# Design review: a minibinder for a Paenibacillus ATP-grasp protein

The target is an ATP-grasp domain-containing protein from Paenibacillus.

Target sequence: MHLLFCSDPLDSKSVDMDYREEYEVACSLGFDTGLVNFDHIIQDELAGAAPFIVPKRIREHIAKRGNEHVNALYRGWMLSPKAYEAWTALLETHRIRMLTSAKSYRNCHYFPDSYPIIQEFTPRSVCLERNQLTTEYIQEAAKSFGASALMVKDFVKSRKHDWLEACYIPDASDQEHVERVVRRFVELQGAEMNGGIVLREFVNLEFLTNHPKSGMPLSKEYRIFFMFGEPIFMVNYWDEVAYEEVRSDLEDFIKIAAQVRSPFFTMDIARTQAGQWIIIELGDGQVSGLPEHTDLEAFYTSLKNAVVNRGLW

Starting binder: GPSIPYLKELYDQLMRMLENGEPLEAIRDKYQEVIAYGKKVAAVYPRFKRAVEVLEEGLREINKEIDYLNQ

Folding the sequences together gives this model.
């Protein structure tokens, strides 16, 4: 099994500083690794990019082992589904098979693709493609929420730091305000906007604590990593709650996770002020972050064990 | 907007100057040029922020060496 990490954006021979600890732990646990240049992956055309995005070290390993395919996973910066598809197709021509297909990546990375799977347990949402950002479509989408409060995000991210300007809408029936927030969100996202937009019913989450550096209020939220349909690691930010302490409350979510069409994904869950667990969103496991002070040895040991048990090491 | 390929060219110039042992003040001036442009790139592409921080550390080390030699 090979892990592909981003190289430093200026030095292709070094791992990206944001992924250095993950890289070192993965190497220490026996993962074969390769470095890939993120800026070359995200180009509109991949002509001539192979030396930077198809790791030479892995190609040499394949050649020494009789030119057989190897399995790979990525741990790095988020890619559009289009960029991921083009890159993984190129890797396949070099006998490097990403375990997560382009379709599986999109199924978890883009909210509209995952919404039908999680719909029963996630706040009601309406999605607008980039070509549907007209006044008429925005107003029609907002109408379905009545007077409910909304949040705005693109298919991947919200702008919580621009709360009133580009995220929160207190009353969906105020169509002028809805359009103003949506259009400001789109403007601020610019070239970095992921697909279209999502209008989602706002839900108050249970307060946990304030962030020790920024003072920002933190909610009772968790990220659970799944490999081959089974939970392998729960991200524990400021809360010392073990997965086993909450597992019985999450039985329906675990059943849904087993039906998610991806080998490696995340489920972000949160508890509402009313005491209900909800699914916030899915994510692709290759691009889902790990907070500072995460037990990386435990994370990569769990990942290794899942891969070994599946016979894909 | 700012050019990632141009930043890479400036970086490569700096690395060649370091490898060739160019005068410390010339290396300092090139560091400053790369950092200034790197900050423009990082304002649009945040993944460059850590790379610019590494360059700033390098500049601090060059300045320490210049100061030492001027004693």
């Amino acid at each position: 099994m090979h892990l592909l990490f981003c190289s430093d954006p200026l030095d292709s021979k070094s791992v990206d500083m944001d992924y250095r600890e993950e890289y070192e732990v993965a190497c220490s646990l026996g993962f074969d690794t390769g470095l890939v240049n993120f800026d070359h992956i995200i180009q509109d055309e991949l002509a001539g990019a192979a030396p930077f995005i198809v790791p030479k070290r892995i190609r040499e390993h394949i050649a020494k082992r009789g030119n057989e395919h190897v399995n790979a996973l990525y741990r790095g910066w988020m890619l559009s589904p289009k960029a991921y598809e083009a890159w993984t197709a190129l890797l396949e021509t070099h006998r490097i098979r990403m375990l997560t297909s382009a379709k599986s990546y999109r199924n978890c990375h883009y909210f509209p693709d995952s919404y039908p799977i999680i719909q029963e347990f996630t706040p009601r949402s309406v999605c607008l493609e980039r070509n549907q950002l007209t006044t008429e479509y925005i107003q029609e989408a907002a109408k379905s929420f009545g007077a409910s409060a909304l949040m705005v995000k693109d298919f991947v991210k919200s702008r919580k730091h621009d709360w009133l300007e580009a995220c929160y809408i207190p009353d969906a029936s105020d169509q002028e305000h809805v359009e103003r927030v949506v259009r400001r969100f789109v403007e601020l996202q610019g070239a970095e906007m992921n697909g279209g937009i999502v209008l989602r019913e706002f839900v108050n989450l249970e307060f946990l604590t304030n962030h020790p550096k920024s003072g920002m209020p933190l909610s009772k939220e968790y990220r659970i990593f799944f490999m081959f349909g089974e939970p392998i690691f729960m991200v524990n930010y400021w809360d010392e709650v073990a997965y086993e302490e909450v597992r019985s409350d999450l039985e329906d979510f675990i059943k849904i996770a087993a039906q998610v069409r991806s080998p490696f994904f995340t489920m972000d869950i949160a508890r509402t002020q009313a005491g209900q667990w909800i699914i916030i969103e899915l994510g692709d496991g290759q691009v889902s972050g790990l907070p500072e002070h995460t037990d990386l040895e435990a994370f990569y040991t769990s990942l290794k064990n899942a891969v070994v048990n599946r016979g894909l090491w | 907007g700012p050019s990632i390929p141009y930043l890479k060219e400036l970086y490569d110039q700096l690395m060649r100057m370091l490898e060739n042992g160019e005068p410390l003040e010339a290396i300092r001036d090139k560091y400053q040029e790369v950092i200034a442009y790197g900050k423009k790139v990082a304002a649009v592409y945040p993944r460059f922020k850590r790379a610019v921080e590494v360059l700033e550390e390098g500049l601090r080390e060059i300045n320490k060496e210049i100061d030492y030699l001027n004693q």

All structures and outcomes here are computed, so each verdict reflects a prediction about the interface and not a measured affinity.

## 1. Y11I and R47F

Swapping Y11I in the binder's first helix and R47F in its third reduces predicted binding. In the starting design, Tyr11 rests against target Leu10, while Arg47 lies against target Phe38 and Trp77 and forms a salt bridge with target Asp39. Phenylalanine could suit those aromatic neighbours but cannot pair with the acid, which may contribute to the loss. The variant has no reliable placement on the target, and the starting design remains the incumbent.

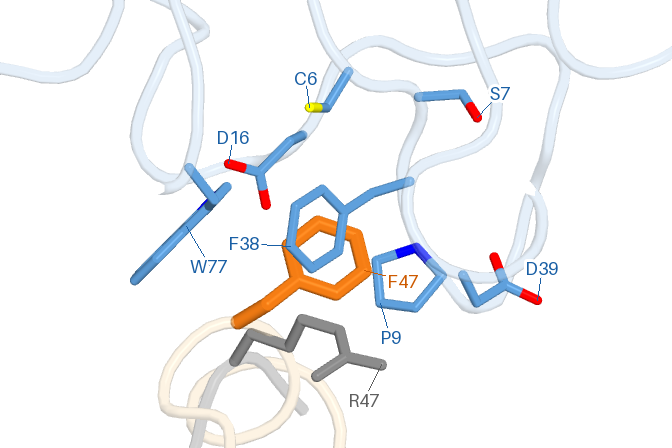
R47F is shown near target Phe38, Asp39 and Trp77, with the old side chain gray, the new one orange and target residues blue. Each close-up shows one of several predicted models, with close polar atoms joined by dashes; the discussion ignores those that don't recur across predictions.

## 2. V44G and R50L

This variant, with V44G in the second helix and R50L in the third, scores below the incumbent and is dropped. Binder Val44 makes no consistent target contact, while Arg50 leans on target Met17. Glycine may loosen the helix, and leucine offers nothing polar to the aspartates flanking Met17, but the modelled complex is too uncertain to confirm either idea.

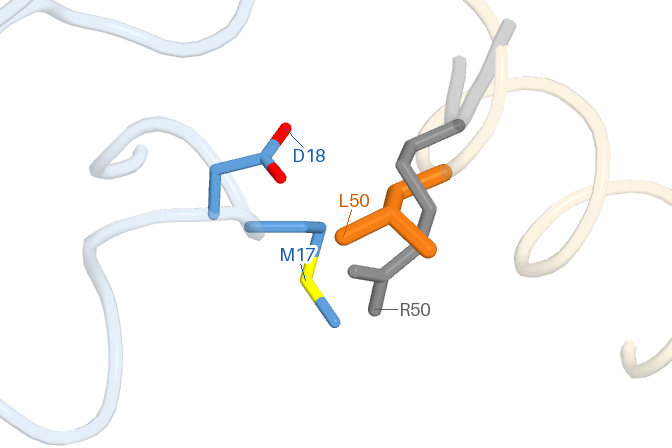
R50L is shown beside target Met17 and Asp18.

## 3. Y11F and A51K

Together, Y11F and A51K are predicted to weaken binding, so neither is kept. Binder Tyr11 and Ala51 meet target Leu10 from the first and third helices, and the contacts of their replacements cannot be assigned. A long, charged lysine may fit poorly where alanine sat, although the loss of the tyrosine hydroxyl could also matter.

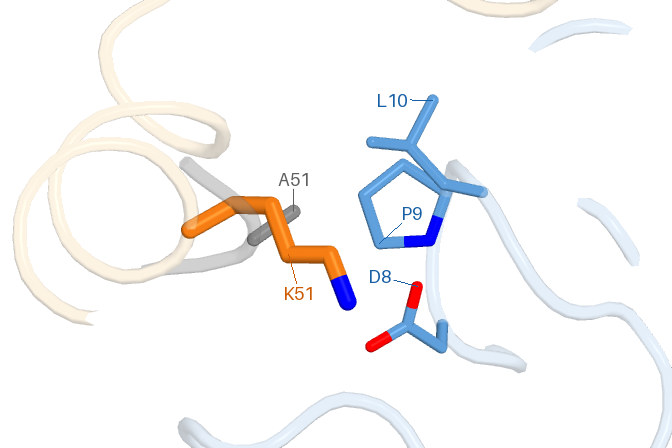
A51K is shown with target Asp8, Pro9 and Leu10.

## 4. Y11D and R47I

With Y11D and R47I, predicted binding is greatly reduced, and the incumbent stands. No dependable binding arrangement emerges. Aspartate would bring a charge against hydrophobic target Leu10, in an already acidic loop, while isoleucine cannot keep the salt bridge to target Asp39. Either change could be costly.

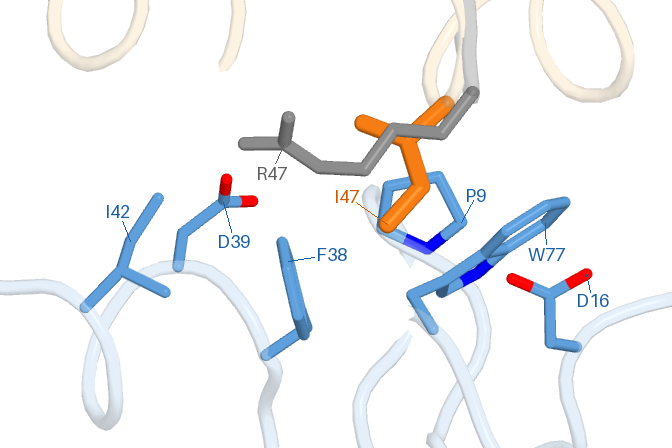
R47I is overlaid on the earlier design's pose, near target Phe38, Asp39, Ile42 and Trp77.

## 5. R50N

The single swap R50N improves predicted binding and gives a new incumbent. Binder Asn50 keeps arginine's contact with target Met17 and adds hydrogen bonds to target Asp16 and Asp18. Elsewhere, binder Phe48 gains contact with target Asp39.

Arginine might seem the natural partner for an acidic loop, but the shorter amide appears to put its hydrogen-bonding groups at a more useful distance.

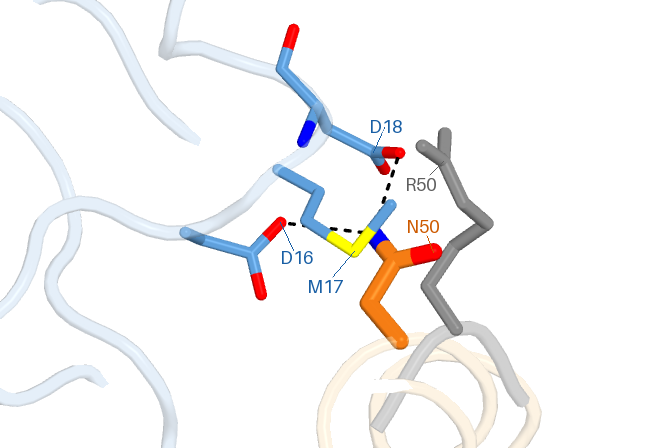
R50N is shown alongside target Asp16, Met17 and Asp18.

## 6. Y11F and L55F

Combining Y11F with the third-helix swap L55F puts the variant far below the incumbent, and it is set aside. Before the swaps, binder Tyr11 sits against target Leu10 and binder Leu55 only grazes it; afterwards, the binder's position is unclear. A rigid ring may be awkward at position 55, but Y11F also features in variant 3 and could share the responsibility.

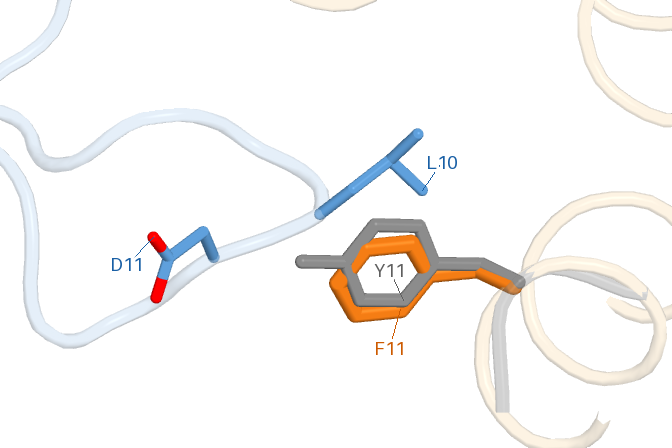
Y11F is superimposed on the earlier design's pose, beside target Leu10 and Asp11.

## 7. R47W and N50R

The pair R47W and N50R is predicted to weaken binding sharply, leaving the incumbent in place. Restoring Arg50 undoes the swap that brought hydrogen bonds to target Asp16 and Asp18, a likely part of the cost. Binder Trp47 also cannot form arginine's salt bridge with target Asp39. With no trustworthy model of the complex, its own contribution stays open.

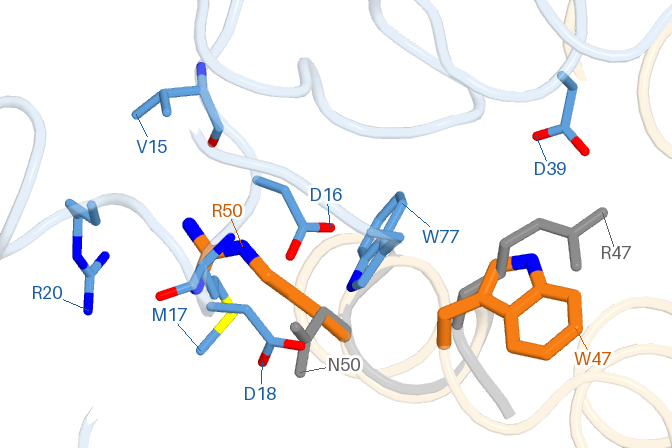
R47W and N50R are laid onto the earlier design's pose, with target Asp16, Met17, Asp18, Asp39 and Trp77.

## 8. R47N and L55Q

Predicted binding falls steeply with R47N and L55Q, and both are discarded. Asparagine lacks the charge to pair with target Asp39 and probably the reach to cover target Phe38 and Trp77. Glutamine replaces a hydrophobic side chain at the edge of target Leu10. The new contacts are unresolved, so the swaps' effects remain a matter of inference.

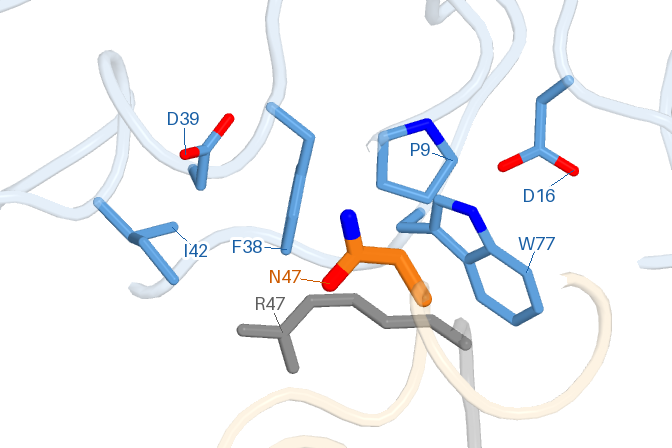
R47N is shown among target Phe38, Asp39, Ile42 and Trp77.

## 9. R47W and L55R

Pairing R47W with L55R greatly improves predicted binding, and this variant becomes the incumbent. Binder Trp47 gives up the salt bridge but lies against target Phe38, Asp39 and Trp77 and newly reaches Ile42. Binder Arg55 forms a salt bridge with target Asp8 and makes fuller contact with target Leu10 than leucine did. Target Asp39 also regains a salt bridge with binder Lys8, seen in the starting design.

The broad indole plausibly covers the hydrophobic patch better, while arginine offers both a carbon chain for Leu10 and a charged tip for Asp8. The gain belongs to the pair, and variant 7 shows that tryptophan does not guarantee it.

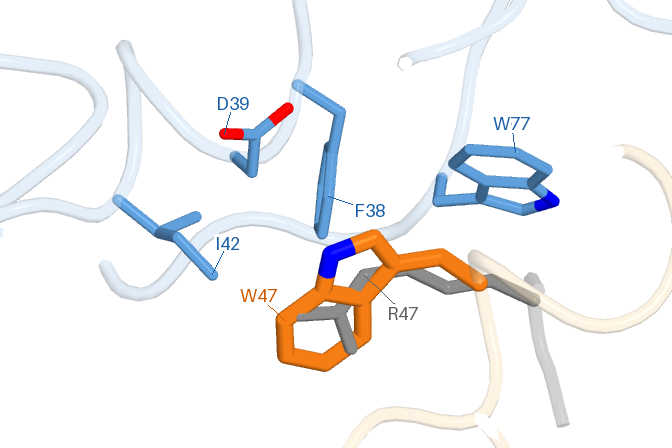
R47W is shown with target Phe38, Asp39, Ile42 and Trp77.

## 10. E53D and R55L

The third-helix swaps E53D and R55L score far below the incumbent and are not carried forward. Binder Glu53 only brushes target Met17, whereas Arg55 engages target Asp8 and Leu10. Losing the Asp8 salt bridge is therefore the likelier cause, although the variant cannot be placed with confidence and aspartate's weaker helix preference may add to the loss.

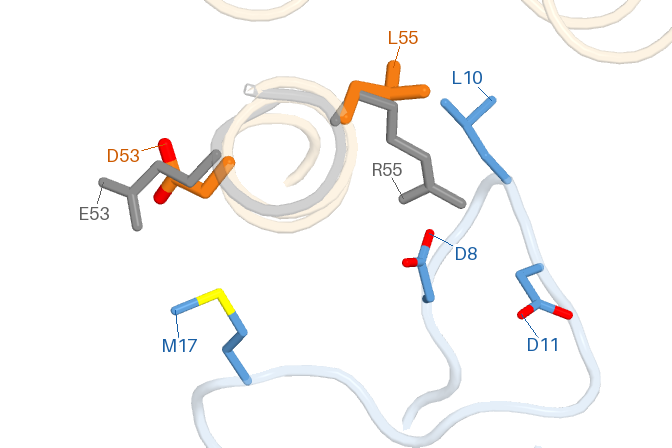
R55L and E53D are overlaid on the earlier design's pose, near target Asp8, Leu10, Asp11 and Met17.

## 11. F48A and R55Q

Introducing F48A and R55Q greatly reduces predicted binding, so the incumbent holds. There, third-helix Phe48 contacts target Pro9 and Asp39, and Arg55 pairs with target Asp8. The variant finds no convincing fit, perhaps because alanine removes most of a packing surface while neutral glutamine cannot maintain the salt bridge.

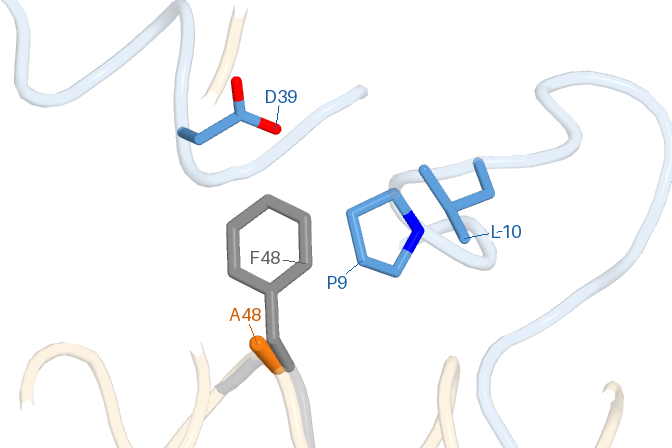
F48A is laid onto the earlier design's pose, beside target Pro9, Leu10 and Asp39.

## 12. F48N and N50E

F48N with N50E is predicted to weaken binding substantially and is rejected. Asparagine removes the binder's aromatic face from target Pro9. Glutamate would put a negative charge where binder Asn50 hydrogen-bonds to target Asp16 and Asp18. Poorer packing and repulsion are both plausible, though the new geometry is too doubtful to show either.

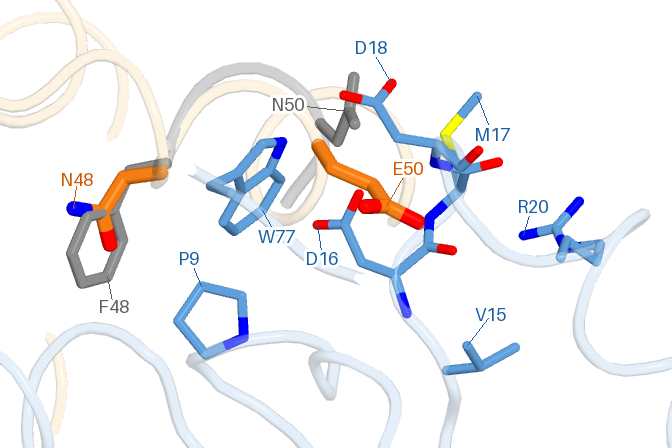
N50E and F48N are superimposed on the earlier design's pose, with target Pro9, Asp16, Met17 and Asp18.

## 13. G1M and Y11H

The variant carrying G1M and Y11H scores above the incumbent and replaces it. Binder His11 preserves tyrosine's packing against target Leu10 and adds a hydrogen bond to that residue's backbone. Binder Phe48 also recovers contact with Leu10. The binder's N-terminal position has no persistent target contact as glycine or methionine, so histidine's compact, polar ring is the more likely contributor, though it is not tested alone.

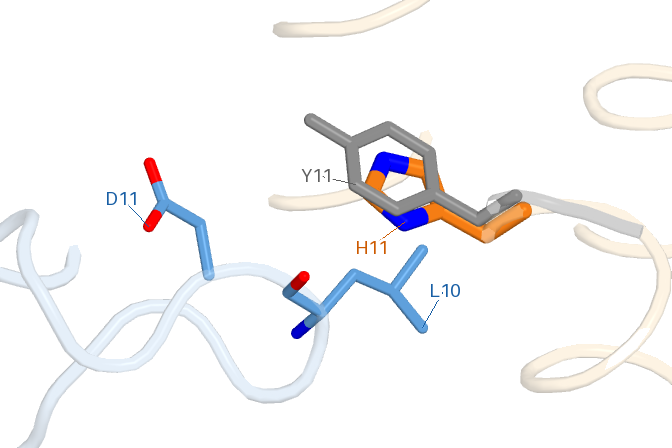
Y11H is shown next to target Leu10 and Asp11.

## 14. L7V and E53G

Together, L7V in the first helix and E53G in the third are predicted to strengthen binding, and both enter the incumbent. Binder Val7 only skims target Leu10, which Leu7 packed against, and Gly53 loses the contact that Glu53 has by now made with target Met17. Meanwhile, binder Trp47 gains contact with target Pro9. Smaller side chains may let the binder settle differently, but the contacts at the swapped positions do not explain the improvement.

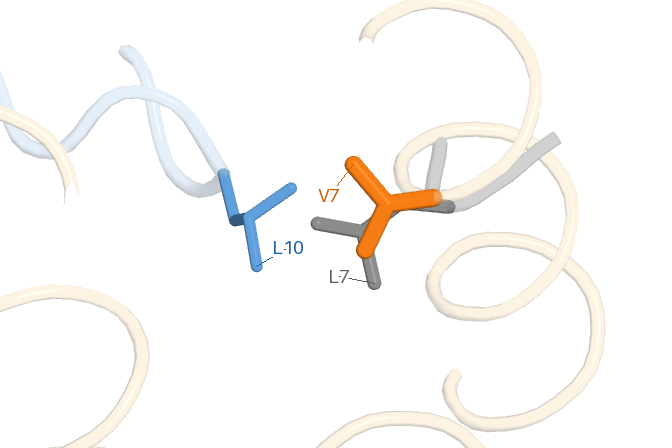
L7V is shown beside target Leu10.

## 15. F48L

On its own, F48L greatly reduces predicted binding, and the incumbent is retained. Binder Phe48 spans target Pro9 and Leu10, whereas Leu48 reaches only Pro9. Binder Ala51 also loses its contact with Pro9. Hydrophobicity alone seems insufficient here, and the ring's size and flat shape probably help seat the helix against the target loop.

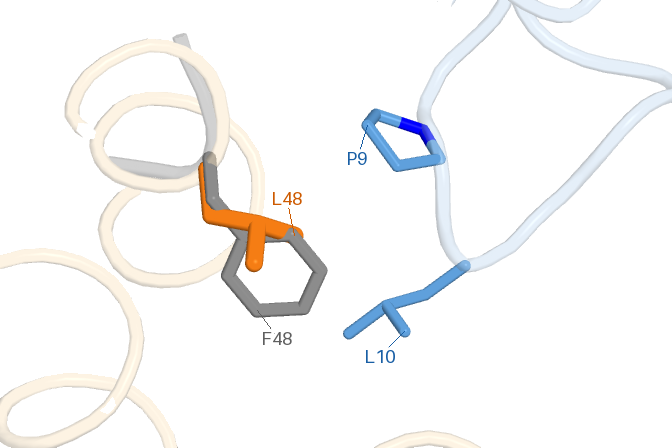
F48L is shown with target Pro9 and Leu10.

## The resulting design and what the predictions favor

The best design is variant 14, which scores far above the start and has a confidently predicted interface. It carries G1M, L7V, Y11H, R47W, R50N, E53G and L55R.

Final binder: MPSIPYVKELHDQLMRMLENGEPLEAIRDKYQEVIAYGKKVAAVYPWFKNAVGVREEGLREINKEIDYLNQ

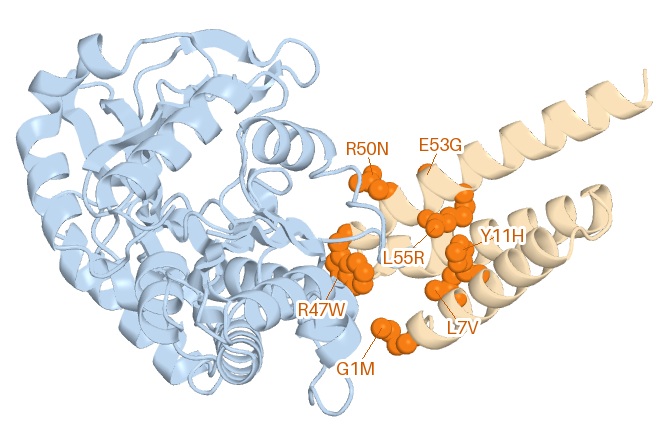
The final complex shows the target in pale blue and the binder in pale orange, with side chains that differ from the start as orange spheres.

The predictions favor a binder that covers target Pro9 and Leu10 and supplies polar partners to the surrounding aspartates. On the binder's third helix, that means an aromatic Phe48 and a small Ala51 against those loop residues, with a broad Trp47 extending to target Phe38, Ile42 and Trp77. A short amide at position 50 serves target Asp16 and Asp18, and a long, positive Arg55 serves target Asp8. On the first helix, His11 offers packing and a backbone hydrogen bond at target Leu10, while Ile4 and Lys8, neither of them varied, meet target Asp39.

The evidence is cleanest for binder Phe48 and Asn50, each tested by a single swap, while Trp47 and Arg55 are best kept together. The predictions disfavor shrinking Phe48 or returning to Arg50. Less directly, the paired swaps argue against acids at binder positions 11 and 50, lysine at 51 and loss of the positive charge at 55.